# A minibinder for a sulfatase-modifying factor enzyme-like domain

The target was a sulfatase-modifying factor enzyme-like domain-containing protein from Actinomycetes.

Target sequence: MYPTTNADYAGFVRATGHRAPQHWPDGRCPDSILDHPVVWVTWHDAAAYADWAGKTLPTSRQWEKAARGPKGRTSPWGDAPTAAKCNVLDSDIGHTTPVTRYQSGVSPYGVYDMCGNTWEWCATESAPGRYELKGSAFTSPFTRAAPSLRNDANATMSDNDTGFRCVSVGL

Starting binder sequence: MKNKIKAVQYKVKEYLGIVYENELTGKYLIVIKDKNGEDVTELYTDKKEYDSFMDAKSALREILSQ

The predicted pose of the binder on its target:
Amino acid sequence: MYPTTNADYAGFVRATGHRAPQHWPDGRCPDSILDHPVVWVTWHDAAAYADWAGKTLPTSRQWEKAARGPKGRTSPWGDAPTAAKCNVLDSDIGHTTPVTRYQSGVSPYGVYDMCGNTWEWCATESAPGRYELKGSAFTSPFTRAAPSLRNDANATMSDNDTGFRCVSVGL
Amino acid sequence: MKNKIKAVQYKVKEYLGIVYENELTGKYLIVIKDKNGEDVTELYTDKKEYDSFMDAKSALREILSQ
């Protein structure tokens, strides 16, 4: 339903001793961003979290389906081209927002932030050592925030606008 | 303009970093502007063109973080 938050990730760091994201002062997440998406994580960090949590990263196809619904909407909320429902460059916020901020922008399946806020690592390996990213971020123009847009990066890349979400593993 | 569109924009300190997509070639160009709006890209890198959007974005982030 939501991107992995700093609060979620802090539980993982405490439980396993995994490295904290580089932007946490002294390895401790500030209270003011606990409900923001975790960022400054590599694909390997995201995969390690998902494994610890008993979940997986979505494939890029699963990610896109969750964003576009059964009818393949242009944006998660429909075909209206508006930046009022997502955190993108045009929103002029300049940083991440809480994962619950944009209820009016949820997908047909009730999934938050599938347009903007953070780029999200997927399980899909596009080439050796490169994984797909979906969703665009607060640094992206709205015209480039479509759920169908697909990108990849080296698994060791991290940035202040790049995070992830998990999907539950079936039994 | 030159059939290019903005793909990402960063502000880091007093610099503005941009990745453009060239719609004709599908390649990505990095541009760095100083506080006066002057293109200073060549002061910081010889490599301005990339095949991958995220590689261009990462290169821009690395340059601006120094």

All structures and binding effects were computed rather than measured, and they may be mistaken.

## The helix and the charged contacts

The first mutant combined F53Y, M54Y and K57E in the binder's helix. Phe53 had packed against target Trp119 and Asn151, Met54 against those two plus Leu133, Asp152 and Ala153, and Lys57 had formed salt bridges with target Asp159 and Asp161. When these substitutions were introduced, predicted binding weakened, and the starting design was kept. No reliable pose emerged. A glutamate facing two aspartates would probably be repelled, although the tyrosines may also have contributed.

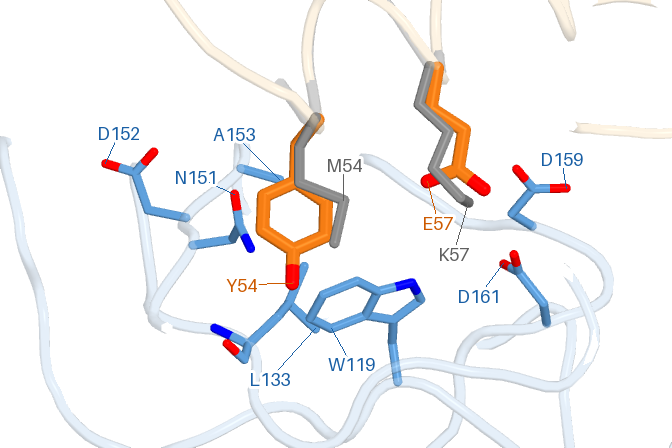
M54Y and K57E overlaid on the earlier pose, with old side chains gray, new ones orange and target residues, including Trp119, Asp159 and Asp161, blue. Only one of the repeated predictions is pictured each time, with dashes for its possible hydrogen bonds; the text counts only contacts that most of the models share.

E21D shortened a glutamate on the binder's second strand that paired with target Arg144. There was reason to expect neither stronger nor weaker binding, and it was not adopted. Asp21 kept the salt bridge and also rested against the arginine, suggesting that either acid could serve.

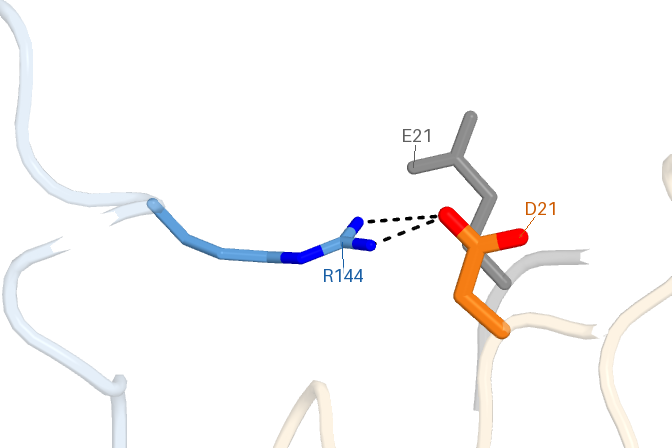
E21D beside target Arg144.

D55S replaced the helix aspartate that formed a salt bridge with target Arg130. The substitution reduced predicted affinity and was dropped. The binder's placement became uncertain, plausibly because a neutral serine could not maintain the charge pair.

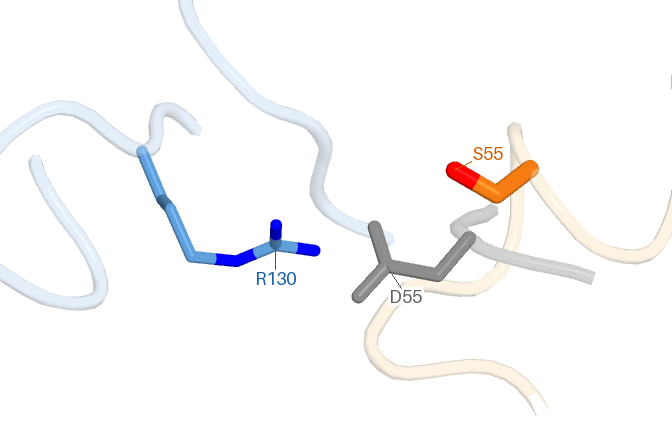
D55S beside target Arg130.

## The first strand and the target's loops

V8K and Y10H altered the binder's first strand, where both old residues lay against target Thr139 and Tyr10 hydrogen-bonded to target Asp159. With this pair, computed affinity fell, so the starting design stayed. The complex could not be modelled with confidence. A charge at a nonpolar packing position may have been costly, but the two effects were not separated.

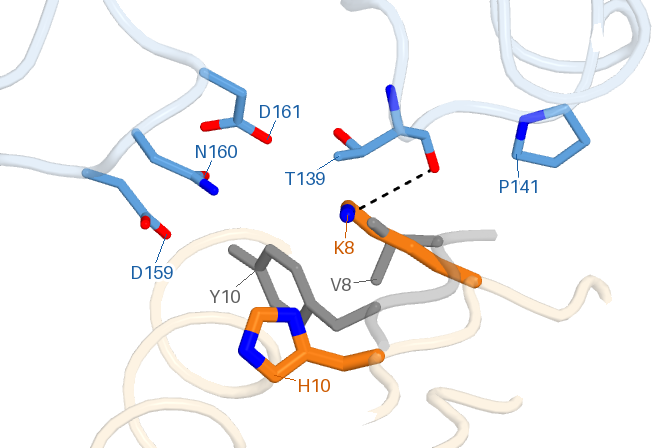
V8K and Y10H near target Thr139, Pro141 and Asp159.

Y10T shrank the same tyrosine, while S58H enlarged a helix serine that only grazed target Met157. According to the model, the pair likely had little effect on binding, and it was not retained. Thr10 made no lasting contact, whereas His58 packed against Met157 and hydrogen-bonded to target Asp159. Among other shifts, binder Gln9 lost its backbone hydrogen bond to target Thr139, and binder Lys6 and Phe53 met target Arg144, the lysine bringing like charges together. Gains and losses may have cancelled.

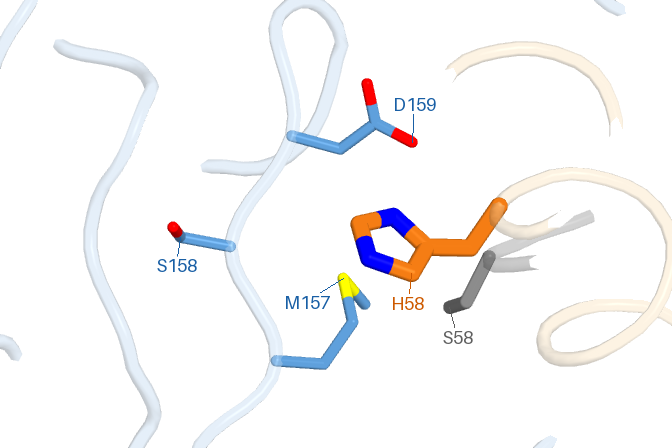
S58H beside target Met157, Ser158 and Asp159.

K6R exchanged a strand lysine that only brushed target Leu89, Pro141 and Arg144. When it was introduced, predicted binding stayed about the same, and the lysine was kept. The arginine was just as peripheral and carried the same charge, which probably explained the indifference.

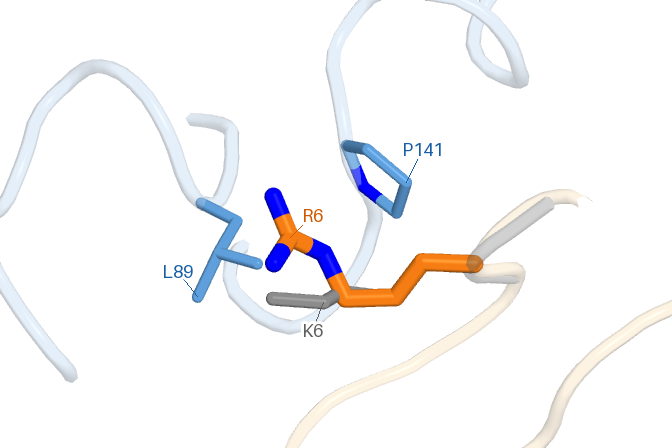
K6R near target Leu89 and Pro141.

## Polar contacts around the helix

Y10K was paired with S52K. Binder Tyr10 had contacted target Thr139 and Asp159, and Ser52, in the loop before the helix, had hydrogen-bonded to target Arg130. There was reason to expect weaker binding, and the mutant was set aside. Its contacts could not be assigned, but a lysine near Arg130 might have been repelled, on top of any cost of losing the ring at position 10.

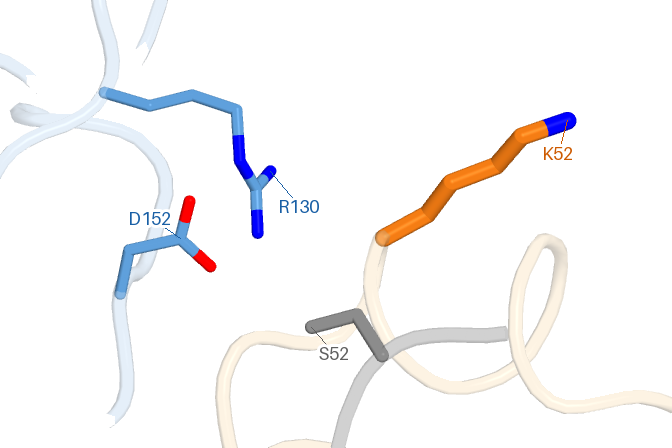
S52K overlaid on the earlier pose, near target Arg130 and Asp152.

S52Y replaced that same serine, this time alongside R61D. Binder Arg61 had lain against target Trp40, formed a salt bridge with Asp159 and hydrogen-bonded to Asp159's neighbor Asn160. The substitutions lowered modelled affinity and were discarded. No dependable pose was found. An aspartate would lack arginine's reach and face a like charge, though the bulky tyrosine could also have interfered.

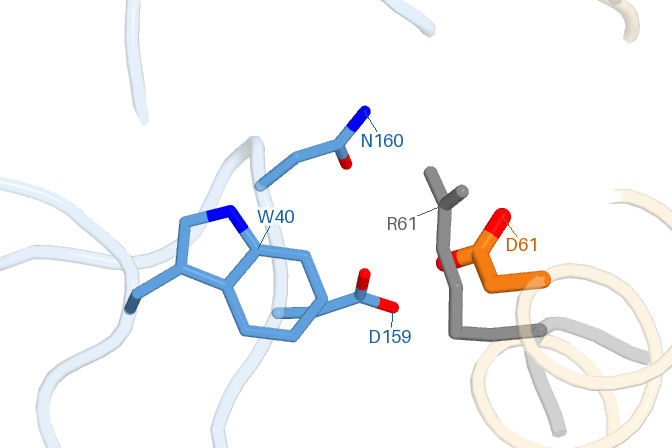
R61D near target Trp40, Asp159 and Asn160.

## The helix against target Trp119 and Arg130

M54F changed the binder methionine lying among target Trp119, Leu133, Asn151, Asp152 and Ala153. With M54F, predicted affinity rose, making this the best design so far. Phe54 kept all those neighbors and also reached target Met157. A broad, rigid ring probably filled this partly hydrophobic site better than a flexible chain.

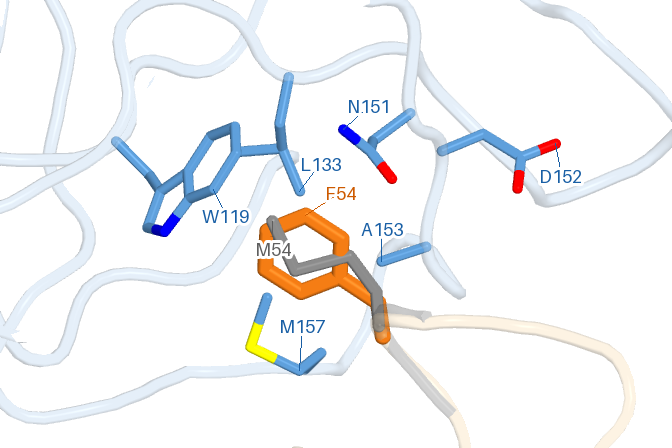
M54F among target Trp119, Leu133, Ala153 and Met157.

Q9N, E42D and F54P were then made on that design. Binder Gln9 had touched target Leu89 and shared a backbone hydrogen bond with Thr139, binder Glu42 had no stable partner on the target, and Phe54 occupied the Trp119 site. From what the model said, the trio likely diminished binding greatly, and it was rejected. The binding geometry was unresolved. Proline was the leading suspect, since it removed the ring and tends to disturb helices, but it was not tested alone.

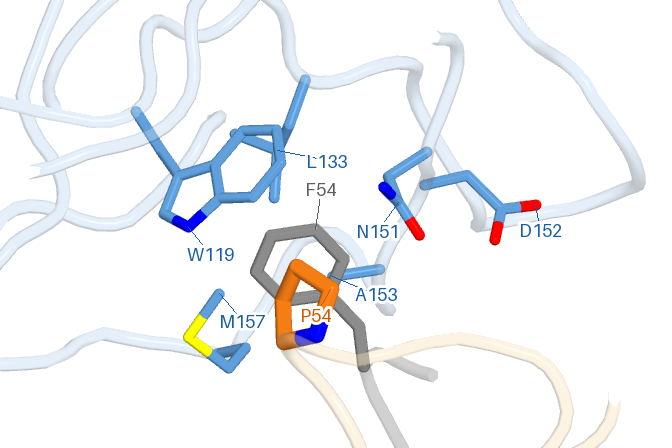
F54P among target Trp119, Leu133 and Met157.

D55L put a hydrophobic residue in place of the binder aspartate paired with target Arg130. Once it was introduced, predicted binding weakened sharply, so Asp55 stayed. No convincing complex resulted. Since both serine and leucine had fared poorly, the negative charge appeared to be what mattered.

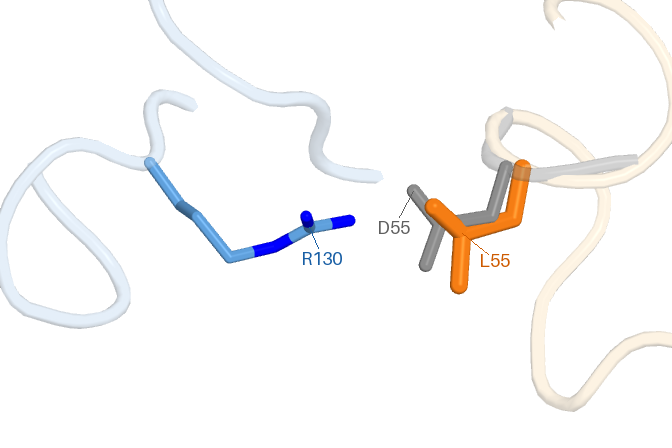
D55L overlaid on the earlier pose, beside target Arg130.

F54I replaced the binder's ring at the Trp119 site with a branched aliphatic chain. There was reason to expect much weaker binding, and Phe54 was retained. The mutant could not be placed reliably. Hydrophobicity alone seemed insufficient: isoleucine branches close to the backbone and probably could not reach as far as phenylalanine or methionine.

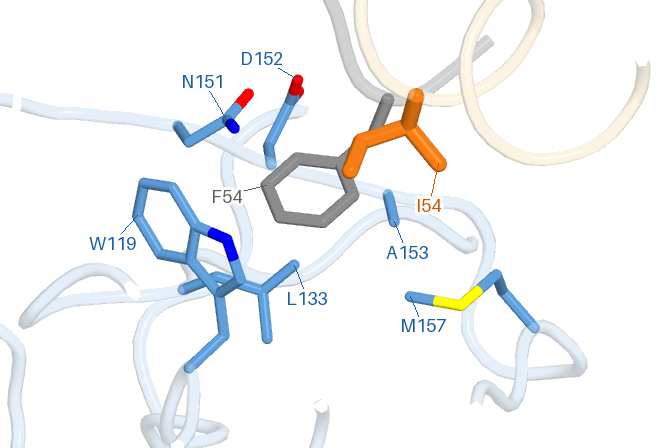
F54I among target Trp119, Leu133 and Met157.

## The strand along target Thr139 and Pro141

K6L and Y10H came next. In the best design so far, Lys6 rested on target Pro141, while Tyr10 packed against target Thr139 and Asp159 and hydrogen-bonded to the latter. The substitutions greatly enhanced predicted affinity, and both were carried forward. Leu6 still touched Pro141, and His10 kept the Thr139 contact and the hydrogen bond, so the contacts did not explain the size of the gain. Leucine may have suited the nonpolar proline better, but neither substitution could be credited alone. The result did suggest that V8K had been the liability in the earlier Y10H mutant, though the background differed.

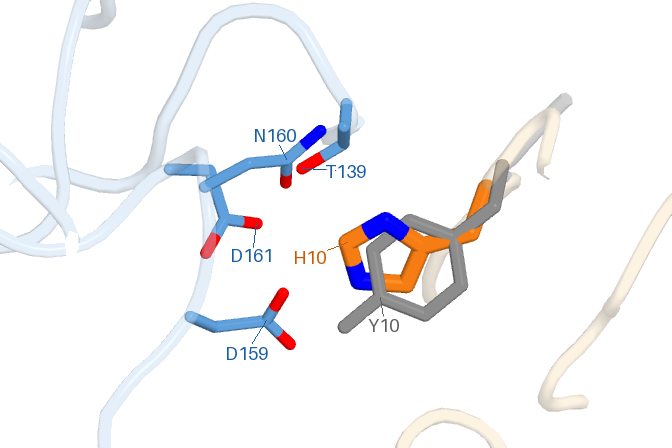
Y10H near target Thr139, Asp159, Asn160 and Asp161.

A7V, V8M and Q9M changed consecutive strand residues that touched target Arg144, Thr139 and Leu89, respectively. With all three, computed affinity rose, giving a new best design so far. Each position kept its partners, and the backbone hydrogen bond from position 9 to Thr139 survived. Target Asn160 now hydrogen-bonded to binder His10 instead of binder Arg61. Larger or less polar side chains may have packed more snugly, although their separate contributions were unknown.

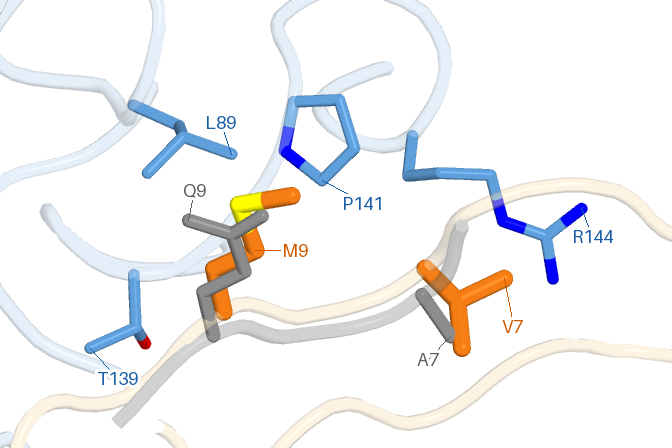
A7V and Q9M near target Leu89, Thr139, Pro141 and Arg144.

## The helix and strand together

F54M restored methionine at the Trp119 site, while K57Y replaced the binder lysine bridging target Asp159 and Asp161. By the model's account, the pair likely diminished binding severely, and neither was kept. No trustworthy pose was obtained. Undoing the favorable M54F probably explained part of the loss, and removing the positive charge may have added to it.

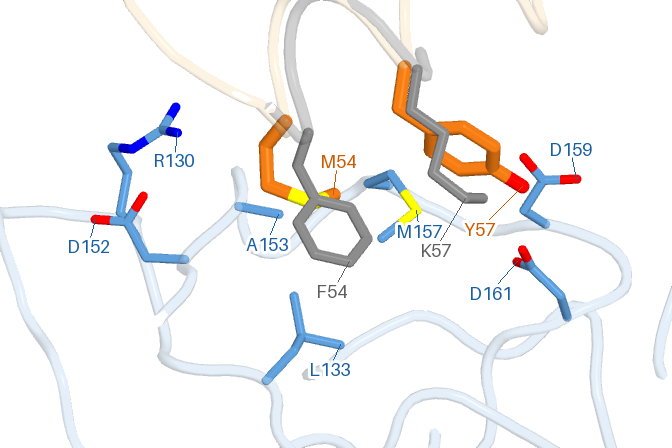
F54M and K57Y overlaid on the earlier pose, near target Leu133, Met157, Asp159 and Asp161.

H10N replaced the binder histidine that lay against target Thr139 and hydrogen-bonded to Asn160. When it was introduced, predicted binding became far weaker, so His10 stayed. Asn10 held no steady contact, and binder Leu6, Met8 and Met9 lost their packing. Binder Ile5 and Phe53 met target Arg144, and binder Arg61 regained Asn160, apparently without compensating. In this design, the histidine may have helped seat the whole strand, although losing the ring had been tolerated earlier alongside S58H.

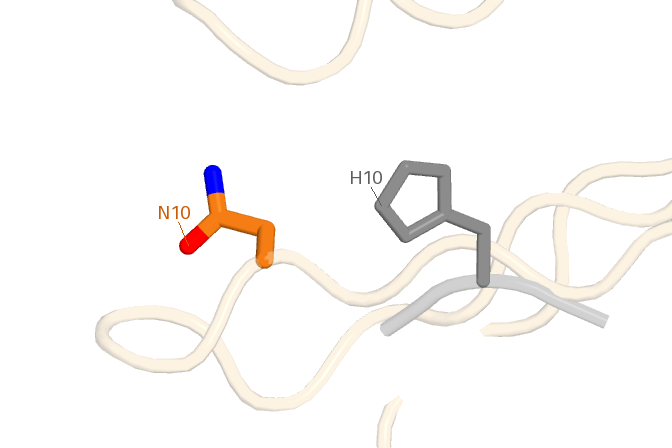
H10N with the old binder overlaid on the new pose and no target residue near enough to be drawn.

M8S, F53Q and D55R changed binder residues that contacted target Thr139, Trp119 and Arg130, respectively. There was reason to expect much weaker binding, and the mutant was not kept. Its position on the target was uncertain. An arginine facing Arg130 was probably unfavorable, consistent with the other replacements of Asp55, and losing two nonpolar side chains may have compounded the effect.

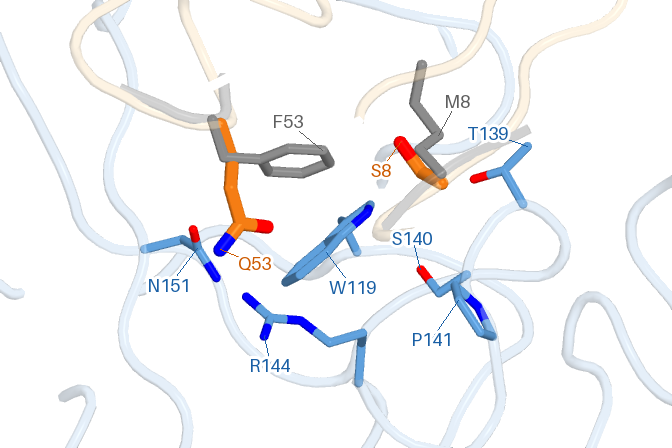
F53Q and M8S overlaid on the earlier pose, near target Trp119, Thr139 and Arg144.

## What the target favored

The best design overall carried K6L, A7V, V8M, Q9M, Y10H and M54F. It was predicted to bind far better than the starting design, and its interface was modelled with confidence.

Final binder sequence: MKNKILVMMHKVKEYLGIVYENELTGKYLIVIKDKNGEDVTELYTDKKEYDSFFDAKSALREILSQ

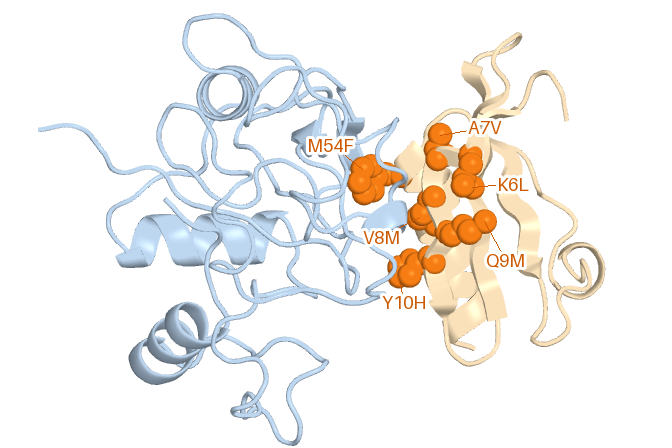
The final complex, with the target pale blue, the binder pale orange and side chains that differ from the start shown as orange spheres.

On the binder's helix, the predictions favored phenylalanine at position 54, against target Trp119, Leu133 and Met157, with Phe53 alongside. Complementary charges surrounded this core: binder Asp55 faced target Arg130, binder Lys57 faced target Asp159 and Asp161, and binder Arg61 also met Asp159. The case for Asp55 was clearest, since positions 53, 57 and 61 changed only in combination. Binder Ser52 supplied a hydrogen bond to Arg130, and either acid at position 21 suited target Arg144.

On the first strand, the predictions favored nonpolar residues at positions 6 to 9, a backbone hydrogen bond to target Thr139, and histidine over asparagine at position 10. They argued against isoleucine at 54 and against losing the acid at 55. Less directly, they disfavored proline at 54, lysine at 8 or 52, and acids at 57 or 61.